# Improving a Nanobody Against a Cupin Domain, One Variant at a Time

The target is a cupin domain-containing protein from Actinomycetes.

Target sequence: MYTVAQTGEDGPAAAVMHYLPGAKAPSHLHPGFELIYALSGELETDDGVYAAGSLLVMPPNSVHAPRSPKGCVGLVVWERPVQVV

Starting nanobody (VHH), numbered sequentially from its first residue: QVQLVESGGGSVQAGGSLRLSCAASGSTFGIFTMGWFRQAPGKEREGVAALIIPFRSTYYANSVKGRFTVSLDNAKNTVYLQMNSLKPEDTALYYCAASLLPGTGSLKESYYQYWGQGTQVTVSA

In silico complex, binder last:
Amino acid sequence: MYTVAQTGEDGPAAAVMHYLPGAKAPSHLHPGFELIYALSGELETDDGVYAAGSLLVMPPNSVHAPRSPKGCVGLVVWERPVQVV
Amino acid sequence: QVQLVESGGGSVQAGGSLRLSCAASGSTFGIFTMGWFRQAPGKEREGVAALIIPFRSTYYANSVKGRFTVSLDNAKNTVYLQMNSLKPEDTALYYCAASLLPGTGSLKESYYQYWGQGTQVTVSA
């Protein structure tokens, strides 16, 4: 368990994400921006498959449920905590 | 795989204190929320406390606010639940849980992907 950076309870915060093969995150709402920079492997969303070198930017009020059938590592920055929907 | 092992349960008289521990092992780099749940005999399991790791924010059920405190020892990959001013109604099997998400709604069971086996807490009058 770890975080890369923290500024307070409401954000922003950053961490390295490691999704094992087959990982699925529950559907969630982004009250602020979320940035995901893929470092290895692939991240899948309804919008596509994002391999190493991809930057995903999730705008405020967006919803997604990312998954990673092959596993991935990424850098994630959250402006605000997410909300399960 | 992520493994969660609870410890620190036991019997105590009302007004007493216990500290539960949850040691996490395995691939923990994607774990962003740790939660505590409890199930009393004949009741549904309920969320008790949660710690949102990247934001250092905590959430508590109304029934335990001011008495229970969740905390993290990141060096040991261990989360704690300090339970003070215990009441007989706190008697339950206590479970540790872990989630891939750092967010609100963290007292709901559906938020969590990994679960421990539970540790018993018994509070006598």

Every structure and binding effect described here is computed; plausible as they may be, none has been measured.

## 1. Y111L

The first variant carries the substitution Y111L, which is predicted to improve binding over the starting design. Residue 111 sits in CDR3, the third of the nanobody's variable loops. Y111 rests against the target's V84, and L111 keeps that contact. Elsewhere, the binder's F55 reaches the target's P12, T104 reaches P81, and the S57 side chain hydrogen-bonds to the backbone of E9. A likely reason is that leucine, smaller than tyrosine and without its polar hydroxyl, is a better match for aliphatic V84. Y111L is carried forward, and this variant becomes the incumbent.

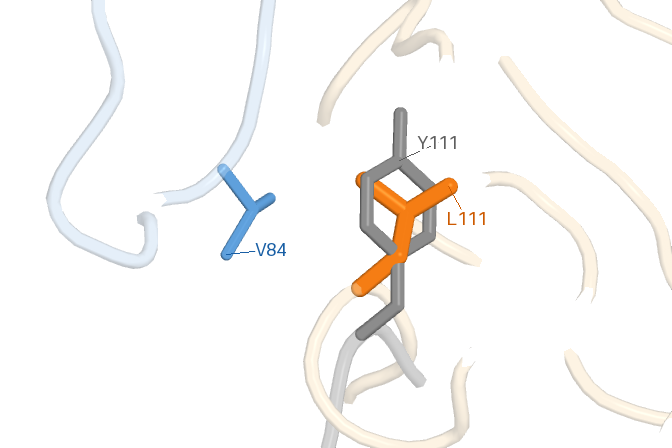
Close-up of Y111L, with the old side chain in gray, the new one in orange and the target's V84 in blue. These views use one predicted model apiece and draw its polar contacts as dashes; the discussion ignores those that don't recur across predictions.

## 2. L101Y

This variant makes the substitution L101Y in CDR3. It is predicted to be severely damaging, so the incumbent stays. In the incumbent, L101 nestles against the target's A25, P26, H28 and V82, a largely nonpolar set of neighbors. With tyrosine there, the model cannot settle on a trustworthy placement for the binder, so no new contacts can be read. Tyrosine is bulkier than leucine and carries a hydroxyl, and either feature may suit this site poorly.

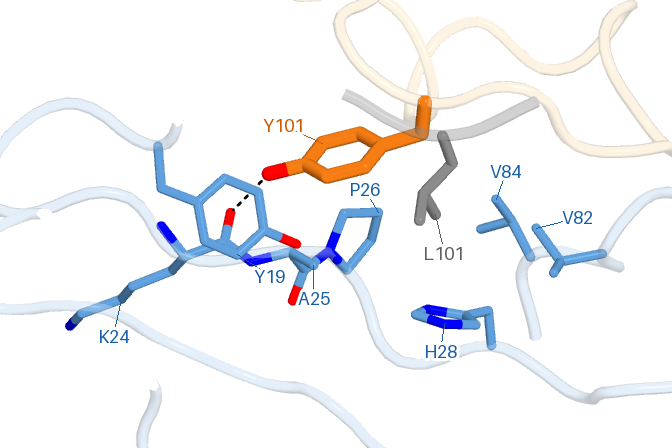
Close-up of L101Y beside the target's Y19, K24, A25, P26, H28, V82 and V84.

## 3. F32Y

The substitution F32Y adds a single hydroxyl group to a ring in CDR1, the first variable loop. Binding is predicted to be strongly impaired, and the incumbent is kept. F32 lies against the target's A15, M17 and W78. Once it becomes Y32, the predicted complex loses its confident arrangement. Since the aromatic ring itself is retained, the added polarity or the slight extra size is the probable problem among these mostly nonpolar neighbors.

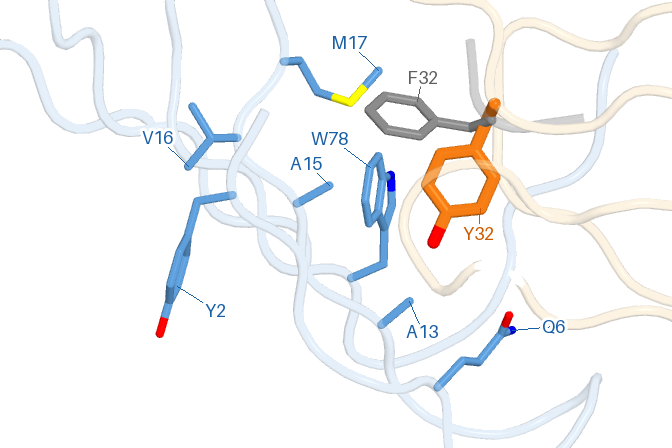
Close-up of F32Y beside the target's Y2, Q6, A13, A15, V16, M17 and W78.

## 4. S57R with P102L

Two substitutions arrive together here: S57R in CDR2, the second variable loop, and P102L in CDR3. The pair is computed to be highly unfavorable, and neither change is kept. In the incumbent, the S57 side chain hydrogen-bonds to the backbone of the target's E9. P102 sits against the target's W78 and pairs backbone to backbone with V82. The variant yields no dependable pose. Arginine is much larger than serine, and leucine lacks proline's rigid ring, but this result cannot say which change does the harm.

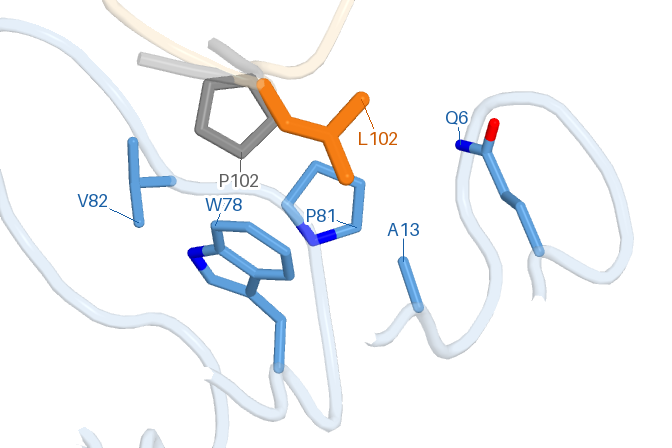
Close-up of P102L beside the target's Q6, A13, W78, P81 and V82.

## 5. F55N

In this variant, F55N replaces an aromatic side chain in CDR2 with a small polar one. The substitution is predicted to be severely damaging, leaving the incumbent in place. F55 has one of the broadest contact surfaces in the binder, touching the target's E9, D10, G11, P12, A13, W78, R80 and P81. For N55, the model offers no placement worth trusting. Asparagine is smaller and has no ring, so it probably cannot cover the same surface.

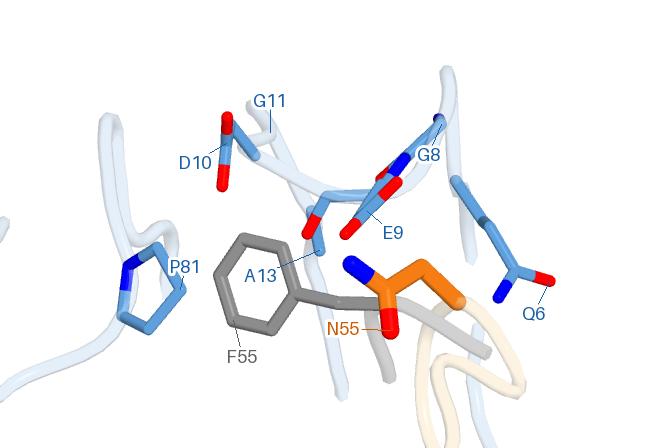
Close-up of F55N, with the variant laid onto the earlier design's pose, beside the target's Q6, G8, E9, D10, G11, A13 and P81.

## 6. L111Y with Q113D

Both substitutions, L111Y and Q113D, fall in CDR3, and the first restores the tyrosine of the starting design. Together they are predicted to impair binding, so the incumbent keeps L111 and Q113. Y111 still meets the target's V84. Q113 rests on the target's P26, whereas D113 only grazes P26 and K24. The binder's R56 also loses its hydrogen bond to Q6, and T104 loses its contact with P81. Aspartate is shorter than glutamine, which may explain the weaker touch at 113, but the two effects are not separated.

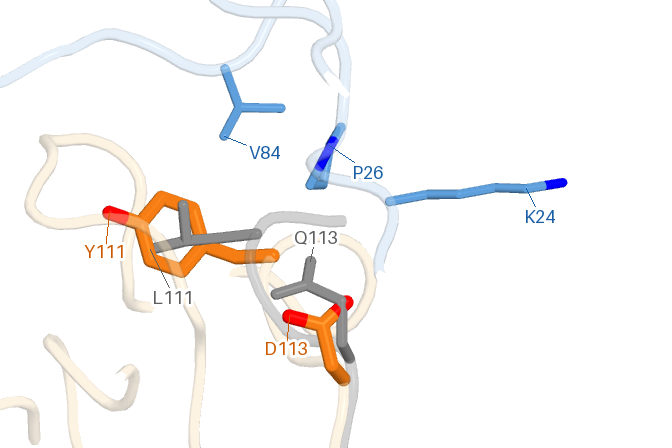
Close-up of L111Y and Q113D beside the target's K24, P26 and V84.

## 7. F55R

The substitution F55R puts a long, positively charged side chain at the same CDR2 position as trial 5. It is computed to be strongly unfavorable, and F55 remains in the incumbent. The phenylalanine spans the target's E9, D10, G11, P12, A13, W78, R80 and P81, while the arginine variant has no reliably predicted pose. Arginine might be expected to attract the acidic E9 and D10, yet any such attraction apparently does not make up for the missing aromatic ring.

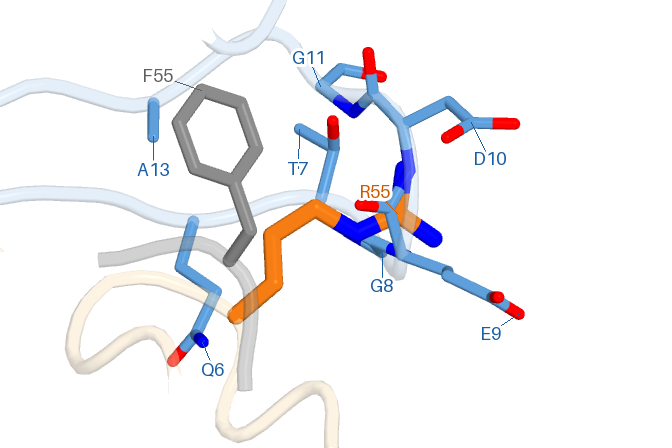
Close-up of F55R, with the variant laid onto the earlier design's pose, beside the target's Q6, T7, G8, E9, D10, G11 and A13.

## 8. T28V with L101E

This variant combines T28V in CDR1 with L101E in CDR3. The pair is predicted to impair binding severely, and the incumbent is unchanged. T28 makes only marginal contact with the target's M1, whereas L101 is well engaged with A25, P26, H28 and V82. The model finds no convincing arrangement for the double variant. A negative charge at 101 is a plausible cause, given the mostly nonpolar surroundings, but T28V is not tested alone and its share stays unknown.

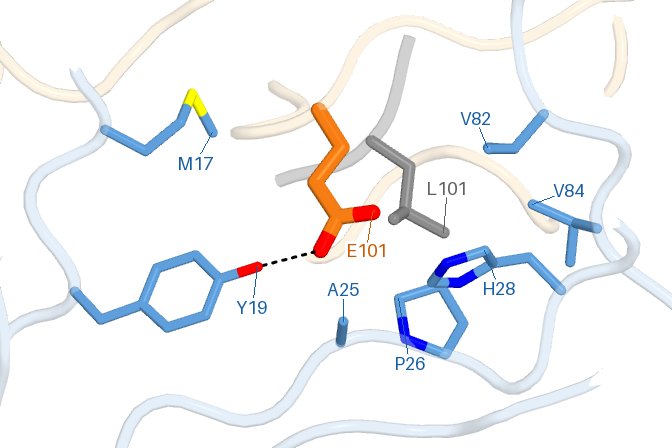
Close-up of L101E beside the target's M17, Y19, A25, P26, H28, V82 and V84.

## 9. P54I with L111Y

Here P54I in CDR2 is paired with L111Y in CDR3. Together they are predicted to impair binding, so both P54 and L111 stay in the incumbent. Locally, position 54 seems to gain: P54 touches the target's W78, while I54 touches T3, A13 and W78, and its backbone hydrogen-bonds to Q6. Y111 still meets V84. Other contacts disappear, however: F55 with P12, the R56 hydrogen bond to Q6, and the S57 hydrogen bond to the E9 backbone. These losses may outweigh the local gain, though the pair leaves each substitution's part unresolved.

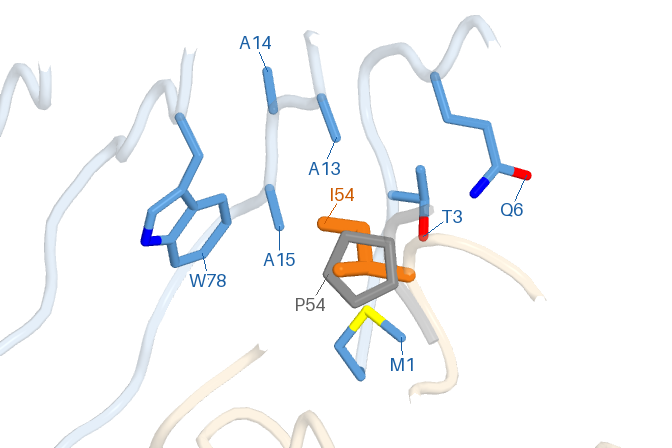
Close-up of P54I beside the target's M1, T3, Q6, A13, A14, A15 and W78.

## 10. G103S with G105R

Two CDR3 glycines change at once, through G103S and G105R. The pair is predicted to be highly advantageous, and both substitutions are carried forward in a new incumbent. G103 just brushes the target's V82, and G105 has no steady contact. S103 lies against V82, and its side chain hydrogen-bonds to the backbones of V82 and V84. R105 rests on Q83. In exchange, the binder's N74 loses a hydrogen bond to the M1 backbone, and T104 loses P81. Glycine has no side chain, so the benefit probably comes from new polar groups along this stretch, though the two contributions are not yet separated.

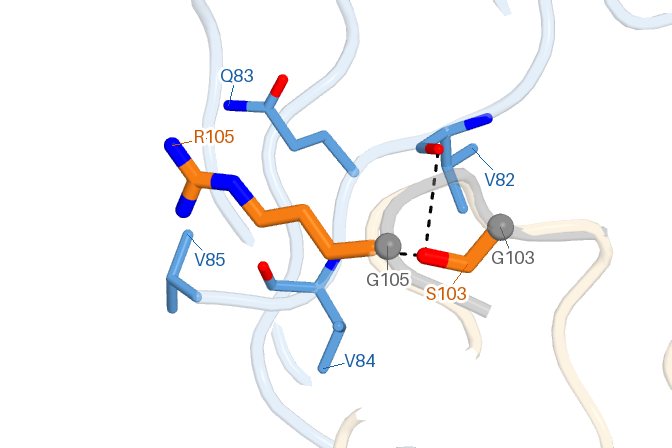
Close-up of G103S and G105R beside the target's V82, Q83, V84 and V85.

## 11. I31A

The substitution I31A trims a CDR1 side chain. It is predicted to improve binding, so A31 is carried forward and this variant becomes the incumbent. I31 has only a glancing contact with the target's M1, and A31 has no steady contact at all. Meanwhile, the side chain of the binder's R105 gains a hydrogen bond to the V84 backbone. The contacts at position 31 do not explain the improvement; at most, they suggest that little is lost by making this side chain smaller.

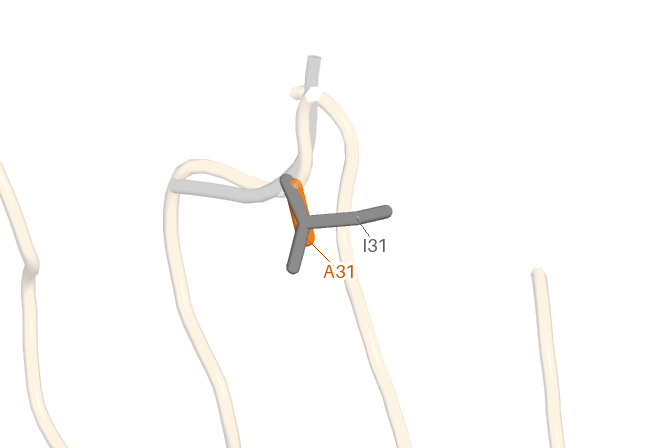
Close-up of I31A, where no target residue is close enough to be drawn.

## 12. L111Y

This variant makes the substitution L111Y on its own. It is predicted to be severely damaging, and the incumbent keeps L111. As before, both side chains touch the target's V84, so the direct contact does not account for the difference. What changes is nearby in CDR3: the S103 side chain loses its hydrogen bonds to the V82 and V84 backbones, and R105 no longer rests on Q83. The larger tyrosine may disturb how this part of the loop meets the target.

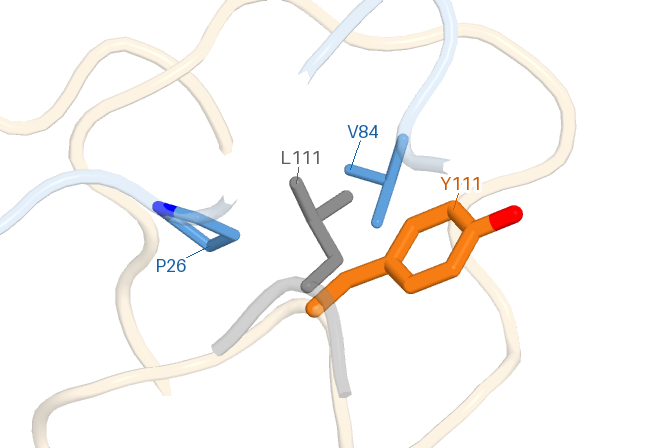
Close-up of L111Y beside the target's P26 and V84.

## 13. P54R

With P54R, a compact CDR2 residue gives way to a long, charged one. The substitution is computed to be strongly unfavorable, and P54 stays in the incumbent. The proline sits against the target's W78; for R54, the prediction does not converge on a believable complex. Arginine's size and positive charge are both possible reasons, as the site next to W78 otherwise holds a small nonpolar side chain.

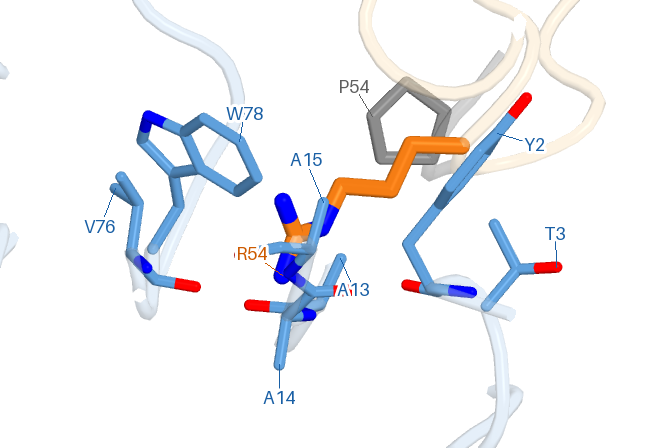
Close-up of P54R, with the variant laid onto the earlier design's pose, beside the target's Y2, T3, A13, A14, A15, V76 and W78.

## 14. F55A

The substitution F55A cuts the CDR2 phenylalanine back to a single methyl group. Binding is predicted to be strongly impaired, and the incumbent is retained. F55 now covers the target's D10, G11, A13, W78, R80 and P81, and the alanine variant is left without a well-defined pose. Alanine is nonpolar like phenylalanine, so polarity alone cannot be the issue here; the lost size and aromatic surface are the likelier cause.

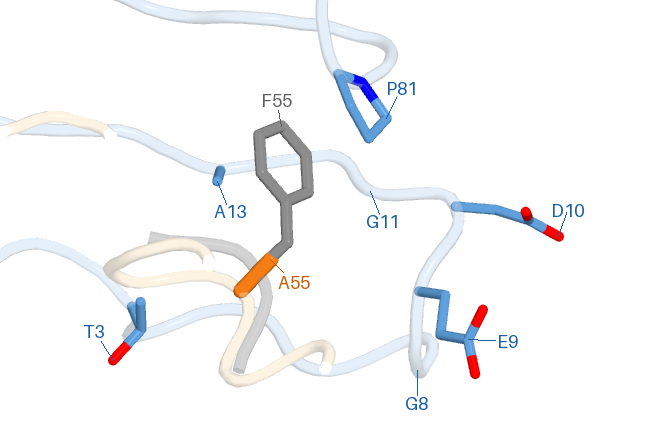
Close-up of F55A, with the variant laid onto the earlier design's pose, beside the target's T3, G8, E9, D10, G11, A13 and P81.

## 15. S110N

This variant makes the substitution S110N in CDR3. It is predicted to be tolerated, with binding about level with the incumbent, and it is not carried forward. S110 skims the target's P26, V84 and V85. N110 has a longer polar side chain that hydrogen-bonds to the V85 backbone. The contacts do not show why this extra bond brings no predicted gain.

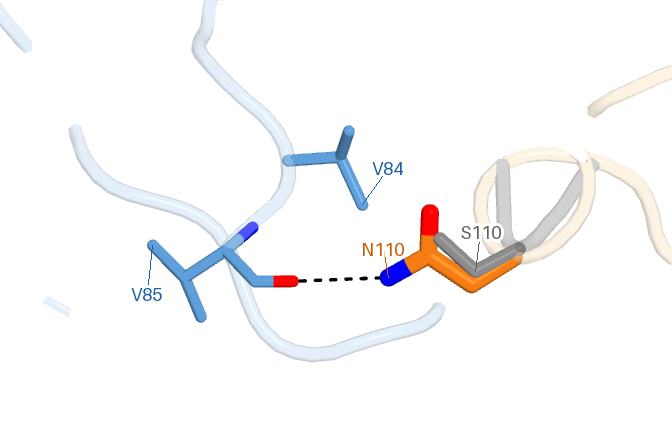
Close-up of S110N beside the target's V84 and V85.

## 16. S57G

The substitution S57G removes a CDR2 side chain altogether. It is computed to be nearly neutral, and the incumbent keeps S57. The serine rests on the target's E9, while G57 makes only faint contact there. Because so little changes in the prediction, the serine side chain probably contributes little at this position.

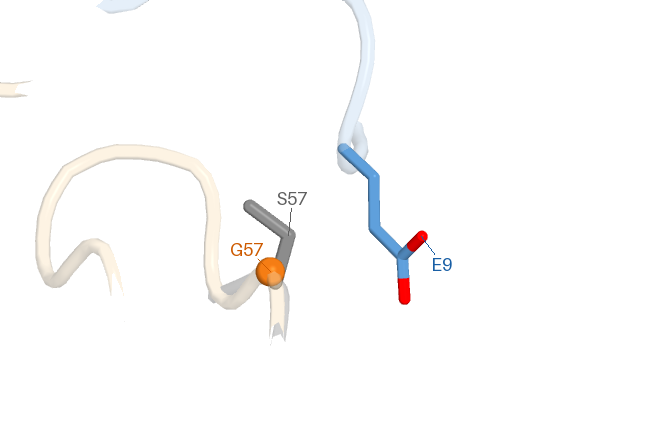
Close-up of S57G beside the target's E9.

## 17. S57G with S103G

This variant joins S57G in CDR2 to S103G in CDR3. The pair is predicted to be severely damaging, so S57 and S103 both stay. S103 lies against the target's V82, and its side chain hydrogen-bonds to the V82 and V84 backbones; with both glycines, no pose can be relied on. As S57G alone is nearly neutral, suspicion falls on S103G. Glycine has no side chain with which to make those bonds.

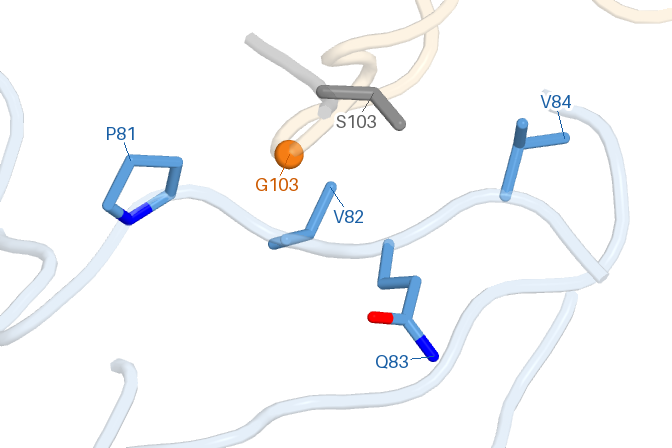
Close-up of S103G, with the variant laid onto the earlier design's pose, beside the target's P81, V82, Q83 and V84.

## The final design

The overall best is the incumbent from trial 11. It carries I31A, G103S, G105R and Y111L, and is predicted to bind far better than the starting design.

Final nanobody sequence: QVQLVESGGGSVQAGGSLRLSCAASGSTFGAFTMGWFRQAPGKEREGVAALIIPFRSTYYANSVKGRFTVSLDNAKNTVYLQMNSLKPEDTALYYCAASLLPSTRSLKESLYQYWGQGTQVTVSA

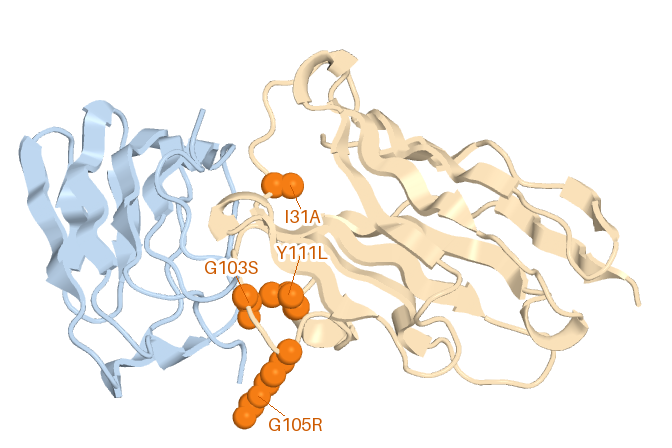
The whole final complex, with the target in pale blue, the binder in pale orange and the side chains that differ from the start as orange spheres.

## What this target wants from a binder

The predictions favor a nonpolar core built from CDR1, CDR2 and CDR3. Position 55 needs a large aromatic side chain: asparagine, arginine and alanine all fail there. Position 32 favors phenylalanine, and even tyrosine's extra hydroxyl is predicted to be costly. Position 101 favors leucine against the target's A25, P26, H28 and V82. Tyrosine is unfavorable there, and glutamate looks poor too, though it was tried only alongside T28V.

Beside the target's W78, proline at 54 is the safer choice. Arginine is predicted to be damaging, while isoleucine remains unsettled because it came with L111Y. Position 111 favors leucine over tyrosine near V84, a preference seen in two different backgrounds.

Along the target's V82 to V84 stretch, short polar reach appears valuable. Serine at 103 is supported both by its arrival with G105R and by the loss when it reverts alongside the nearly neutral S57G. Arginine at 105 makes sensible contacts, but its own share is untested. Alanine is favored over isoleucine at 31, for reasons the contacts leave open.

Some positions look permissive: 57 accepts glycine and 110 accepts asparagine, without predicted benefit. The effects of P102L, S57R, T28V and Q113D remain unresolved, since each was tried only in a pair. Above all, the predictions advise against putting charge or extra bulk into the nonpolar contacts, and against shrinking the aromatic residue at 55.